Designing a minibinder against a Laceyella acetyltransferase

The target is an acetyltransferase (GNAT) domain-containing protein from Laceyella, possibly a single domain of it.

Target sequence: MMRILDMKDPVTLSRIVEIQQRAYRIEAEIIGCDQLPPLNDTEDSLKCSPETFIGYYEQDVLVGVLSYEQNGQLVDICRLAIHPAYFRRGIASRLLSHALELDGAAIWEVQTGQANRPAINCYLKHGFTIVESFATPEGIQLVKLRK

Starting binder, 91 residues: EVKYLSTKVEVPGIGTATFMMKISDDELEILKIRVRYDPGNSNYYAKDIKALKVEKLKNSFLVYTELTDKNGNKSDKIFEFTKDGEFLEER

The predicted pose of the binder on its target:
Amino acid sequence: MMRILDMKDPVTLSRIVEIQQRAYRIEAEIIGCDQLPPLNDTEDSLKCSPETFIGYYEQDVLVGVLSYEQNGQLVDICRLAIHPAYFRRGIASRLLSHALELDGAAIWEVQTGQANRPAINCYLKHGFTIVESFATPEGIQLVKLRK
Amino acid sequence: EVKYLSTKVEVPGIGTATFMMKISDDELEILKIRVRYDPGNSNYYAKDIKALKVEKLKNSFLVYTELTDKNGNKSDKIFEFTKDGEFLEER
């Protein structure tokens, strides 16, 4: 079951932080970066977030989140994180499909590590294309995808 | 009353930084500064922006930050916000 998350609810915020910590530590290892921005989130910083969070629930337990921020006609996907115990069940694809249906006329963008092939393949399957490749100042290779 | 909010600041040479703030009783605490990378304009990028301290003025707050560029070089930036968390200027 998917729904927009209540970013004022402490239980929800705590669970988001847990999911992000577990998922992004794995991504950090894949792309060779020990400093991914979502790893610095706290419950308090999430209360400030301008993003909309969509959660995926398995038996009333939050197990996946997608967030986005809309700026006019452009929607930027800011995170897509699945609890590692729930990997490879199509949850990321379902979250992404659900988000894209909310505004099919918008331009959707996302950035991810070039080495994060599962994420890139998920976006490509949903009609995103790679529009730019670049490196961060610390040399991590990223791609920008657009739909 | 405690307010949790974010304010976007355009930072020359970096792009858009989102300052995530907790404001209470004439205090401002920076919880996180998020920088969205601008790949099309990459001659000089900050690696991150760190909040060092907040100075309360009569009608505003000064947020002292340290910017780290792509080569690891550090520089200081000061951002001024209203008591309601709205961006006024970079000093």

The site on the target includes a largely helical stretch from Pro37 to Cys48, strand residues such as Glu69, Gln111, Phe134 and Lys144, and a loop carrying Pro137 and Glu138. The structures and their effects on binding are computational predictions, not measurements. Each candidate adds a mutation to the incumbent, the best design so far, and is compared with it.

Ser6, on the binder's first strand, hydrogen-bonds to the backbone of target Cys48. What does S6F do? It is expected to make little difference, so serine stays. Phe6 trades the hydrogen bond for contact with target Pro50, and the gain may roughly cancel the loss.

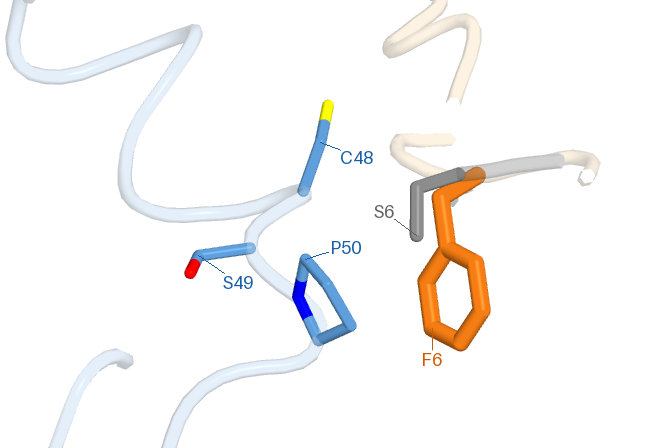
S6F beside target Cys48, Ser49 and Pro50, with the old side chain gray, the new one orange and target residues blue. The close-ups each come from a single predicted structure, whose polar contacts are dashed; the text counts only contacts that most of the models share.

Binder Lys8, on the same strand, forms a salt bridge with target Glu69 and a hydrogen bond with target Asn71. What follows from reversing its charge with K8D? Predicted binding is about the same, and the incumbent stands. Asp8 loses both interactions and sits near the like charge of Glu69, so the contacts do not explain this tolerance.

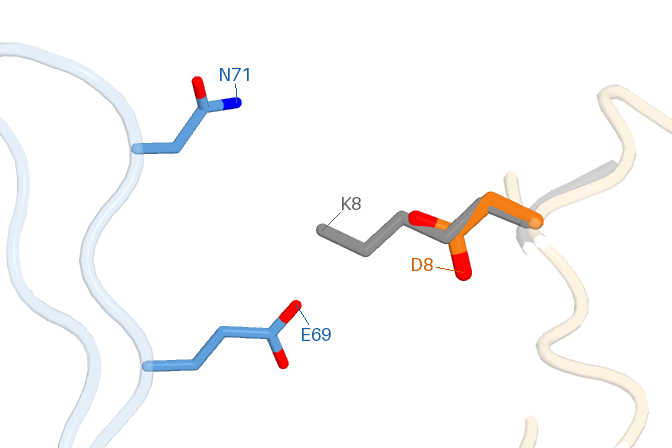
K8D with target Glu69 and Asn71.

Met21, on the binder's second strand, only grazes target Cys48. Does M21L matter? No real change is expected, and the mutation is dropped. Leucine makes the same marginal contact, which suggests that neither side chain contributes much to the interface.

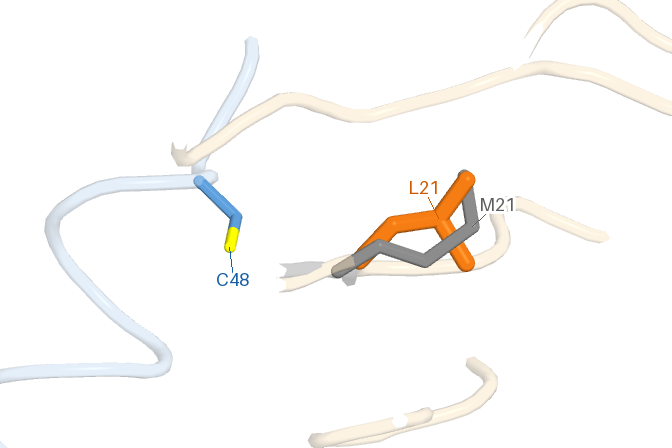
M21L with target Cys48.

Its neighbour Met20 rests against target Cys48. How does M20N fare? This candidate is expected to be a weaker binder and is set aside. Asn20 still meets Cys48, but binder Ser6 and Lys8 lose their hydrogen bonds, and binder Arg34 loses its salt bridge to target Glu69. A short polar amide probably suits this spot less well than a flexible, nonpolar methionine.

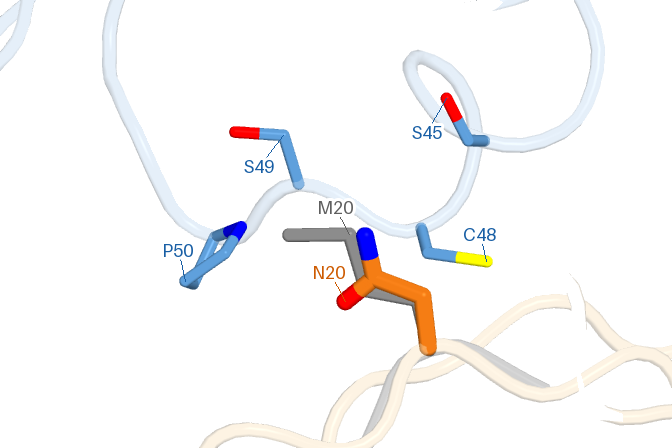
M20N with target Ser45, Cys48, Ser49 and Pro50.

What if binder Lys8, still paired with target Glu69 and Asn71, keeps its charge through K8R? The expected effect is neutral, so lysine remains. Arginine reproduces both interactions and apparently adds nothing.

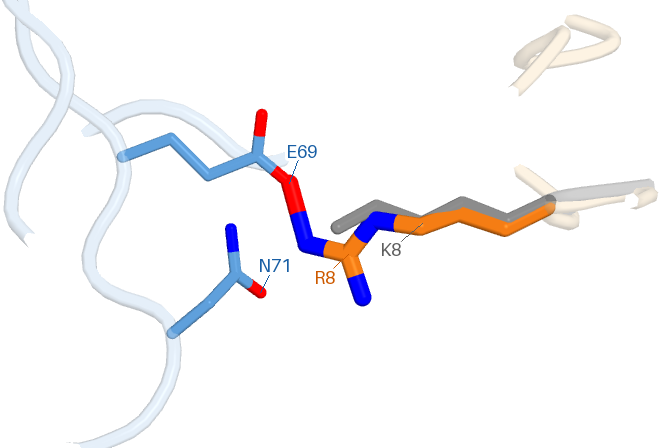
K8R with target Glu69 and Asn71.

Leu31, on the binder's third strand, lies against target Asp44 and Ser45. What comes of shortening it with L31V? The mutation is expected to help and enters the incumbent. Val31 keeps both contacts and adds target Cys48, while binder Lys32 settles against Ser45. The smaller side chain, well suited to a strand, may let the sheet sit closer to the helix.

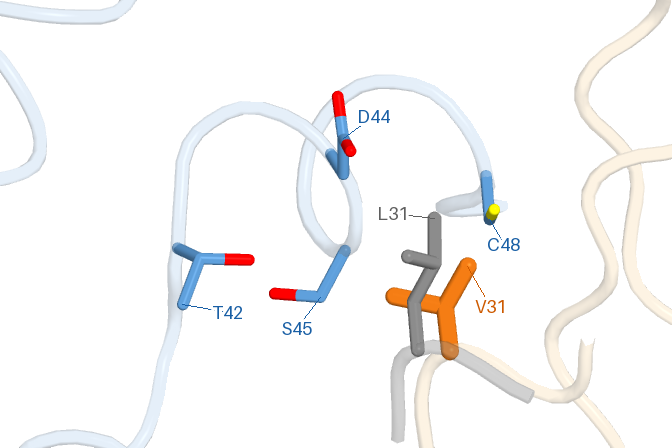
L31V with target Thr42, Asp44, Ser45 and Cys48.

Ala46, on the binder's fourth strand, has no consistent contact with the target. What does adding a hydroxyl with A46S do? The candidate is expected to be a stronger binder and becomes the incumbent. Ser46 only brushes target Pro37, but the binder shifts. Its Arg34 leaves target Glu51 and takes over from Lys32 in bonding to the target's Pro37 backbone and Asp41, while Lys32 now hydrogen-bonds to the backbone of target Asn40. The benefit probably comes from this rearrangement more than from serine's own contact.

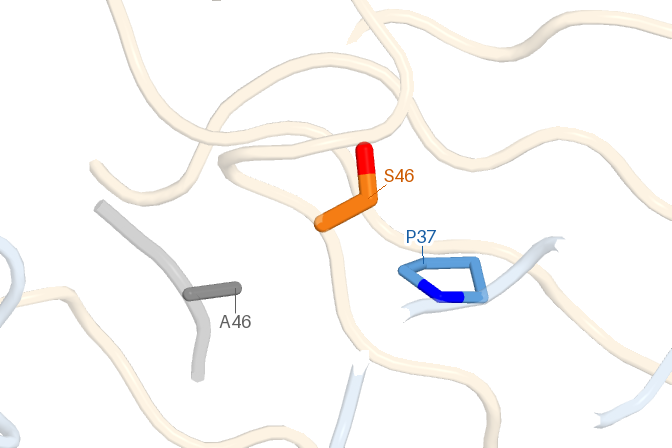
A46S near target Pro37, with the old binder laid onto the new pose.

Binder Gly40, in a loop, began with a backbone hydrogen bond to target Glu132 but now has no lasting contact. How does G40Y turn out? It is expected to hurt, so glycine stays. Tyr40 skims target Glu132 and Lys144, the pose moves, and binder Lys32 and Arg34 lose their new bonds to the target backbone. The loop may need glycine's flexibility or small size.

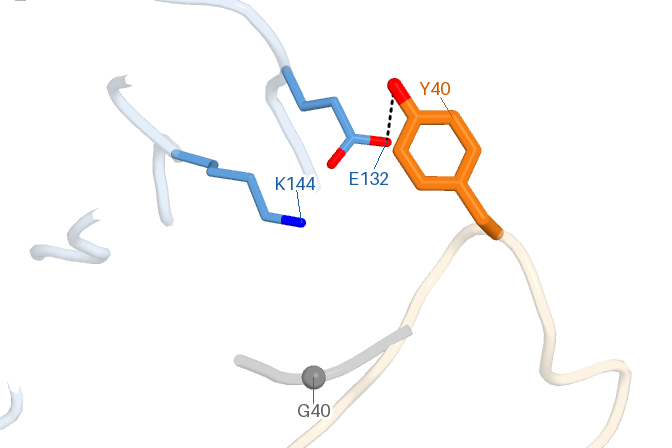
G40Y near target Glu132 and Lys144, with the old binder laid onto the new pose.

The binder's Lys47, on the fourth strand, forms a salt bridge with target Glu138. What is the effect of K47N? Weaker binding is expected, and the incumbent holds. Short, neutral asparagine makes no stable contact, and the binder shifts, again losing the backbone bonds to target Asn40 from Lys32 and to Pro37 from Arg34. The salt bridge likely helps hold the pose.

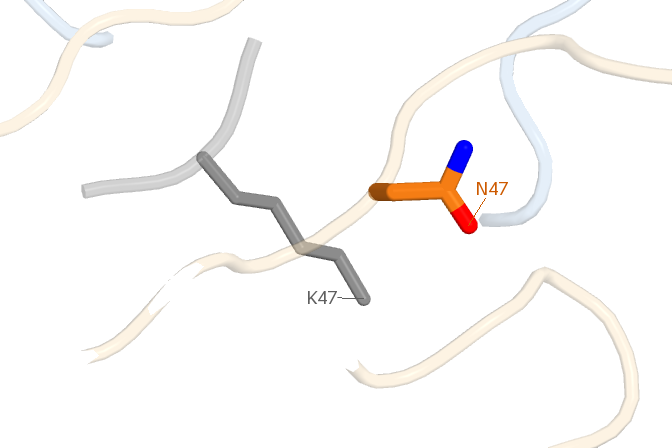
K47N, with the old binder laid onto the new pose.

Tyr4, on the binder's first strand, hydrogen-bonds to target Asp44 and lies across the target's Asp44, Lys47 and Cys48. What happens with Y4R? It is expected to hurt badly and is discarded. Arg4 gains a salt bridge to Asp44 but brings its positive charge close to target Lys47. That repulsion and the loss of the aromatic ring plausibly outweigh the new pairing.

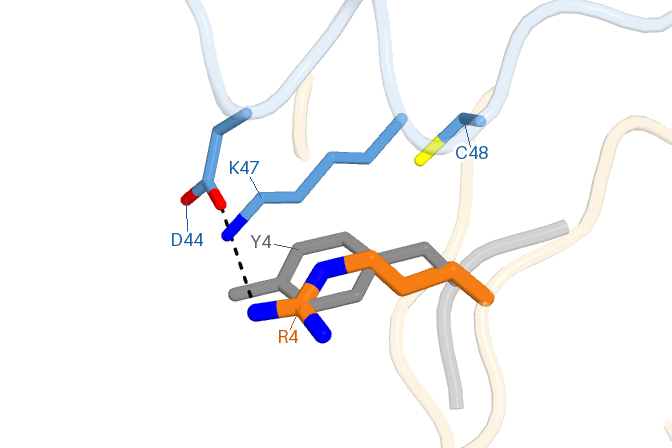
Y4R with target Asp44, Lys47 and Cys48.

Tyr45, on the binder's fourth strand, covers target Phe134, Thr136, Pro137 and Leu142. How does Y45D compare? This candidate is expected to be a weaker binder, so tyrosine is retained. Asp45 finds no regular partner and the pose changes. A small charged group is presumably a poor match for this largely nonpolar patch.

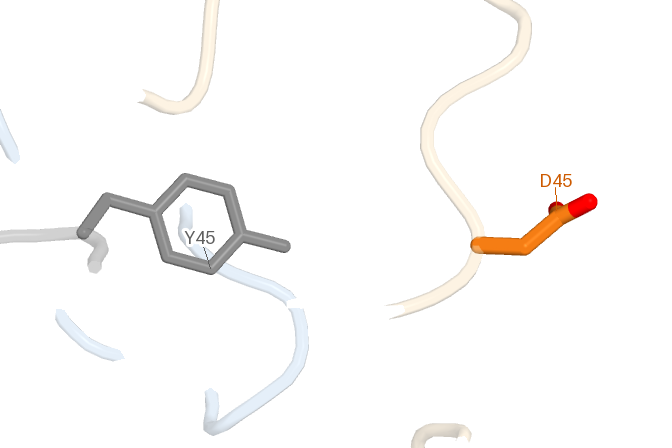
Y45D, with the old binder laid onto the new pose.

Binder Val31 touches target Asp44, Ser45 and Cys48. Does the extra carbon of V31I change anything? Binding is expected to stay about level, and valine is kept. Ile31 holds Asp44 and Ser45 but loses Cys48, which binder Ser6 now leans on. Both valine and isoleucine branch next to the backbone, unlike leucine, so shape may matter more here than size.

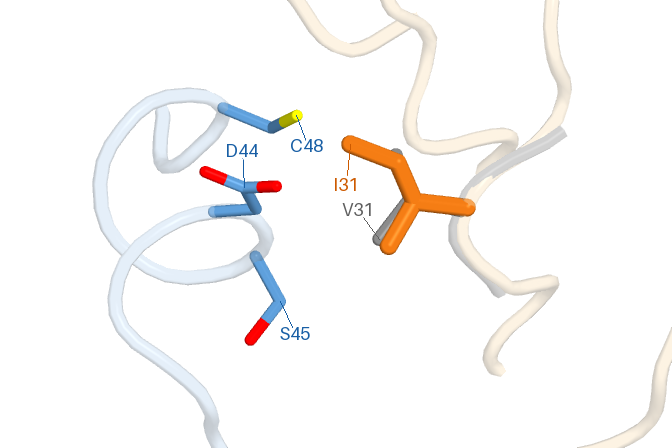
V31I with target Asp44, Ser45 and Cys48.

Binder Gly40 still has no settled partner on the target. What does a polar amide, G40N, do there? It is expected to hurt and is not carried forward. Asparagine makes no lasting contact either, yet the binder moves, and its Arg34 loses the bond to target Pro37 while its Tyr45 leaves target Pro137. With two quite different replacements disfavored, glycine probably supports the shape of the loop.

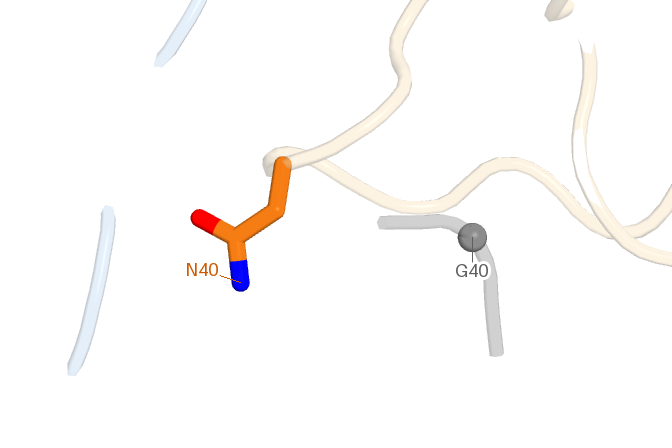
G40N, with the old binder laid onto the new pose.

Lys32, on the binder's third strand, hydrogen-bonds to the backbone of target Asn40 and touches target Ser45. What results from removing its charge with K32M? A stronger binder is expected, and this candidate takes over as incumbent. Met32 nestles against Asn40. Elsewhere, binder Asp48 hydrogen-bonds to that same residue, and binder Ser42 and Tyr44 make backbone hydrogen bonds to target Lys144 and Gln111, respectively. A flexible, uncharged side chain may let the neighbouring strand and loop seat more closely.

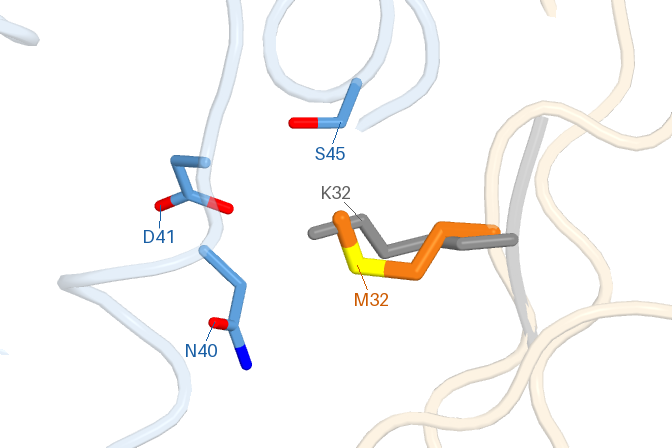
K32M with target Asn40, Asp41 and Ser45.

With binder Met32 now against target Asn40, where does M32Y lead? The candidate is expected to be a much weaker binder, so methionine stays. Tyr32 hydrogen-bonds to target Asp41 and Ser45, but the backbone bonds of binder Ser42 and Tyr44 disappear, as does the contact of binder Met20 with Ser45. The rigid ring may make its own bonds at the expense of the wider fit.

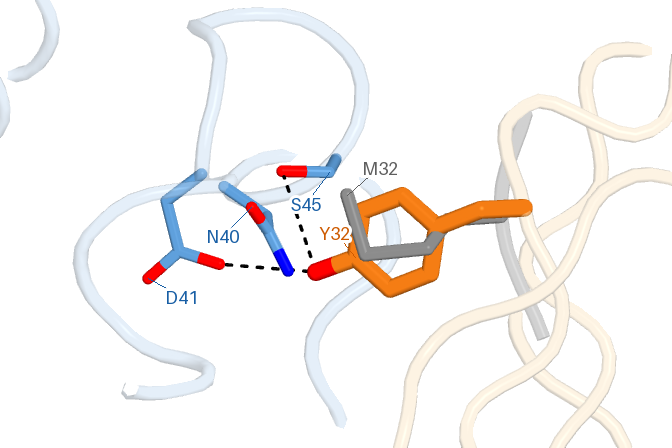
M32Y with target Asn40, Asp41 and Ser45.

Binder Tyr4 still hydrogen-bonds to target Asp44 and lies over target Lys47 and Cys48. How does Y4R fare now that the incumbent carries Met32? It is again expected to hurt greatly and is rejected. Arg4 pairs with Asp44 beside the like charge of Lys47, while binder Ser42 loses its bond to target Lys144 and binder Asn43 leaves target Phe134. The repeated result suggests that this position prefers the neutral ring in either background.

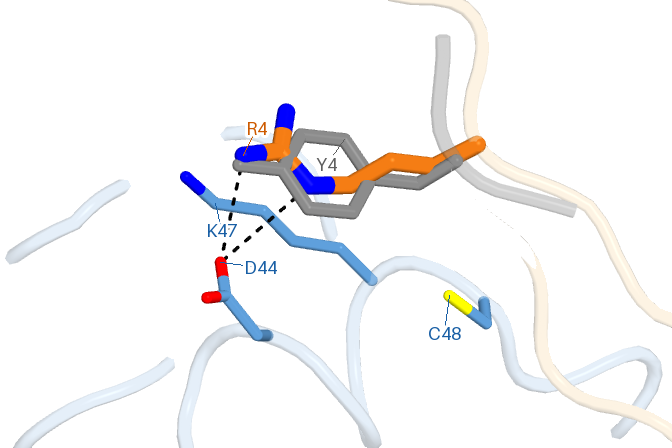
Y4R in the Met32 binder, with target Asp44, Lys47 and Cys48.

The best design carries L31V, A46S and K32M. It is expected to be a far stronger binder than the starting design, and its interface is predicted with confidence.

Final binder: EVKYLSTKVEVPGIGTATFMMKISDDELEIVMIRVRYDPGNSNYYSKDIKALKVEKLKNSFLVYTELTDKNGNKSDKIFEFTKDGEFLEER

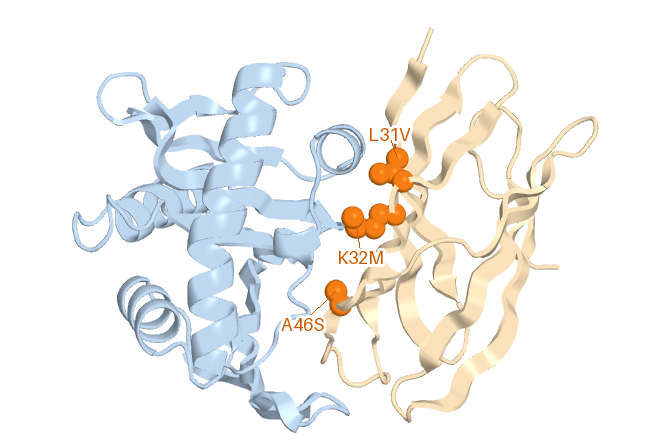
The whole final complex, with the target pale blue, the binder pale orange and side chains that differ from the start as orange spheres.

Against the target's helical stretch, the predictions favor uncharged binder side chains that fit closely: aromatic Tyr4, flexible nonpolar Met20 and Met32, and valine or isoleucine at position 31. On the fourth strand they favor Tyr45 over the patch around target Pro137, and positive Lys47 opposite target Glu138. They also favor glycine at binder position 40 and serine at 46, which accompany the pose in which binder Arg34 reaches target Pro37 and Asp41. Binder positions 6, 8 and 21 tolerate the replacements tried.

The predictions argue against arginine at binder position 4, a bulky ring at 32, short polar or acidic side chains at 20, 45 and 47, and replacing the loop glycine. In these models, a new salt bridge or hydrogen bond at the mutated residue does not ensure a gain, so each mutation is best judged by the fit of the whole interface.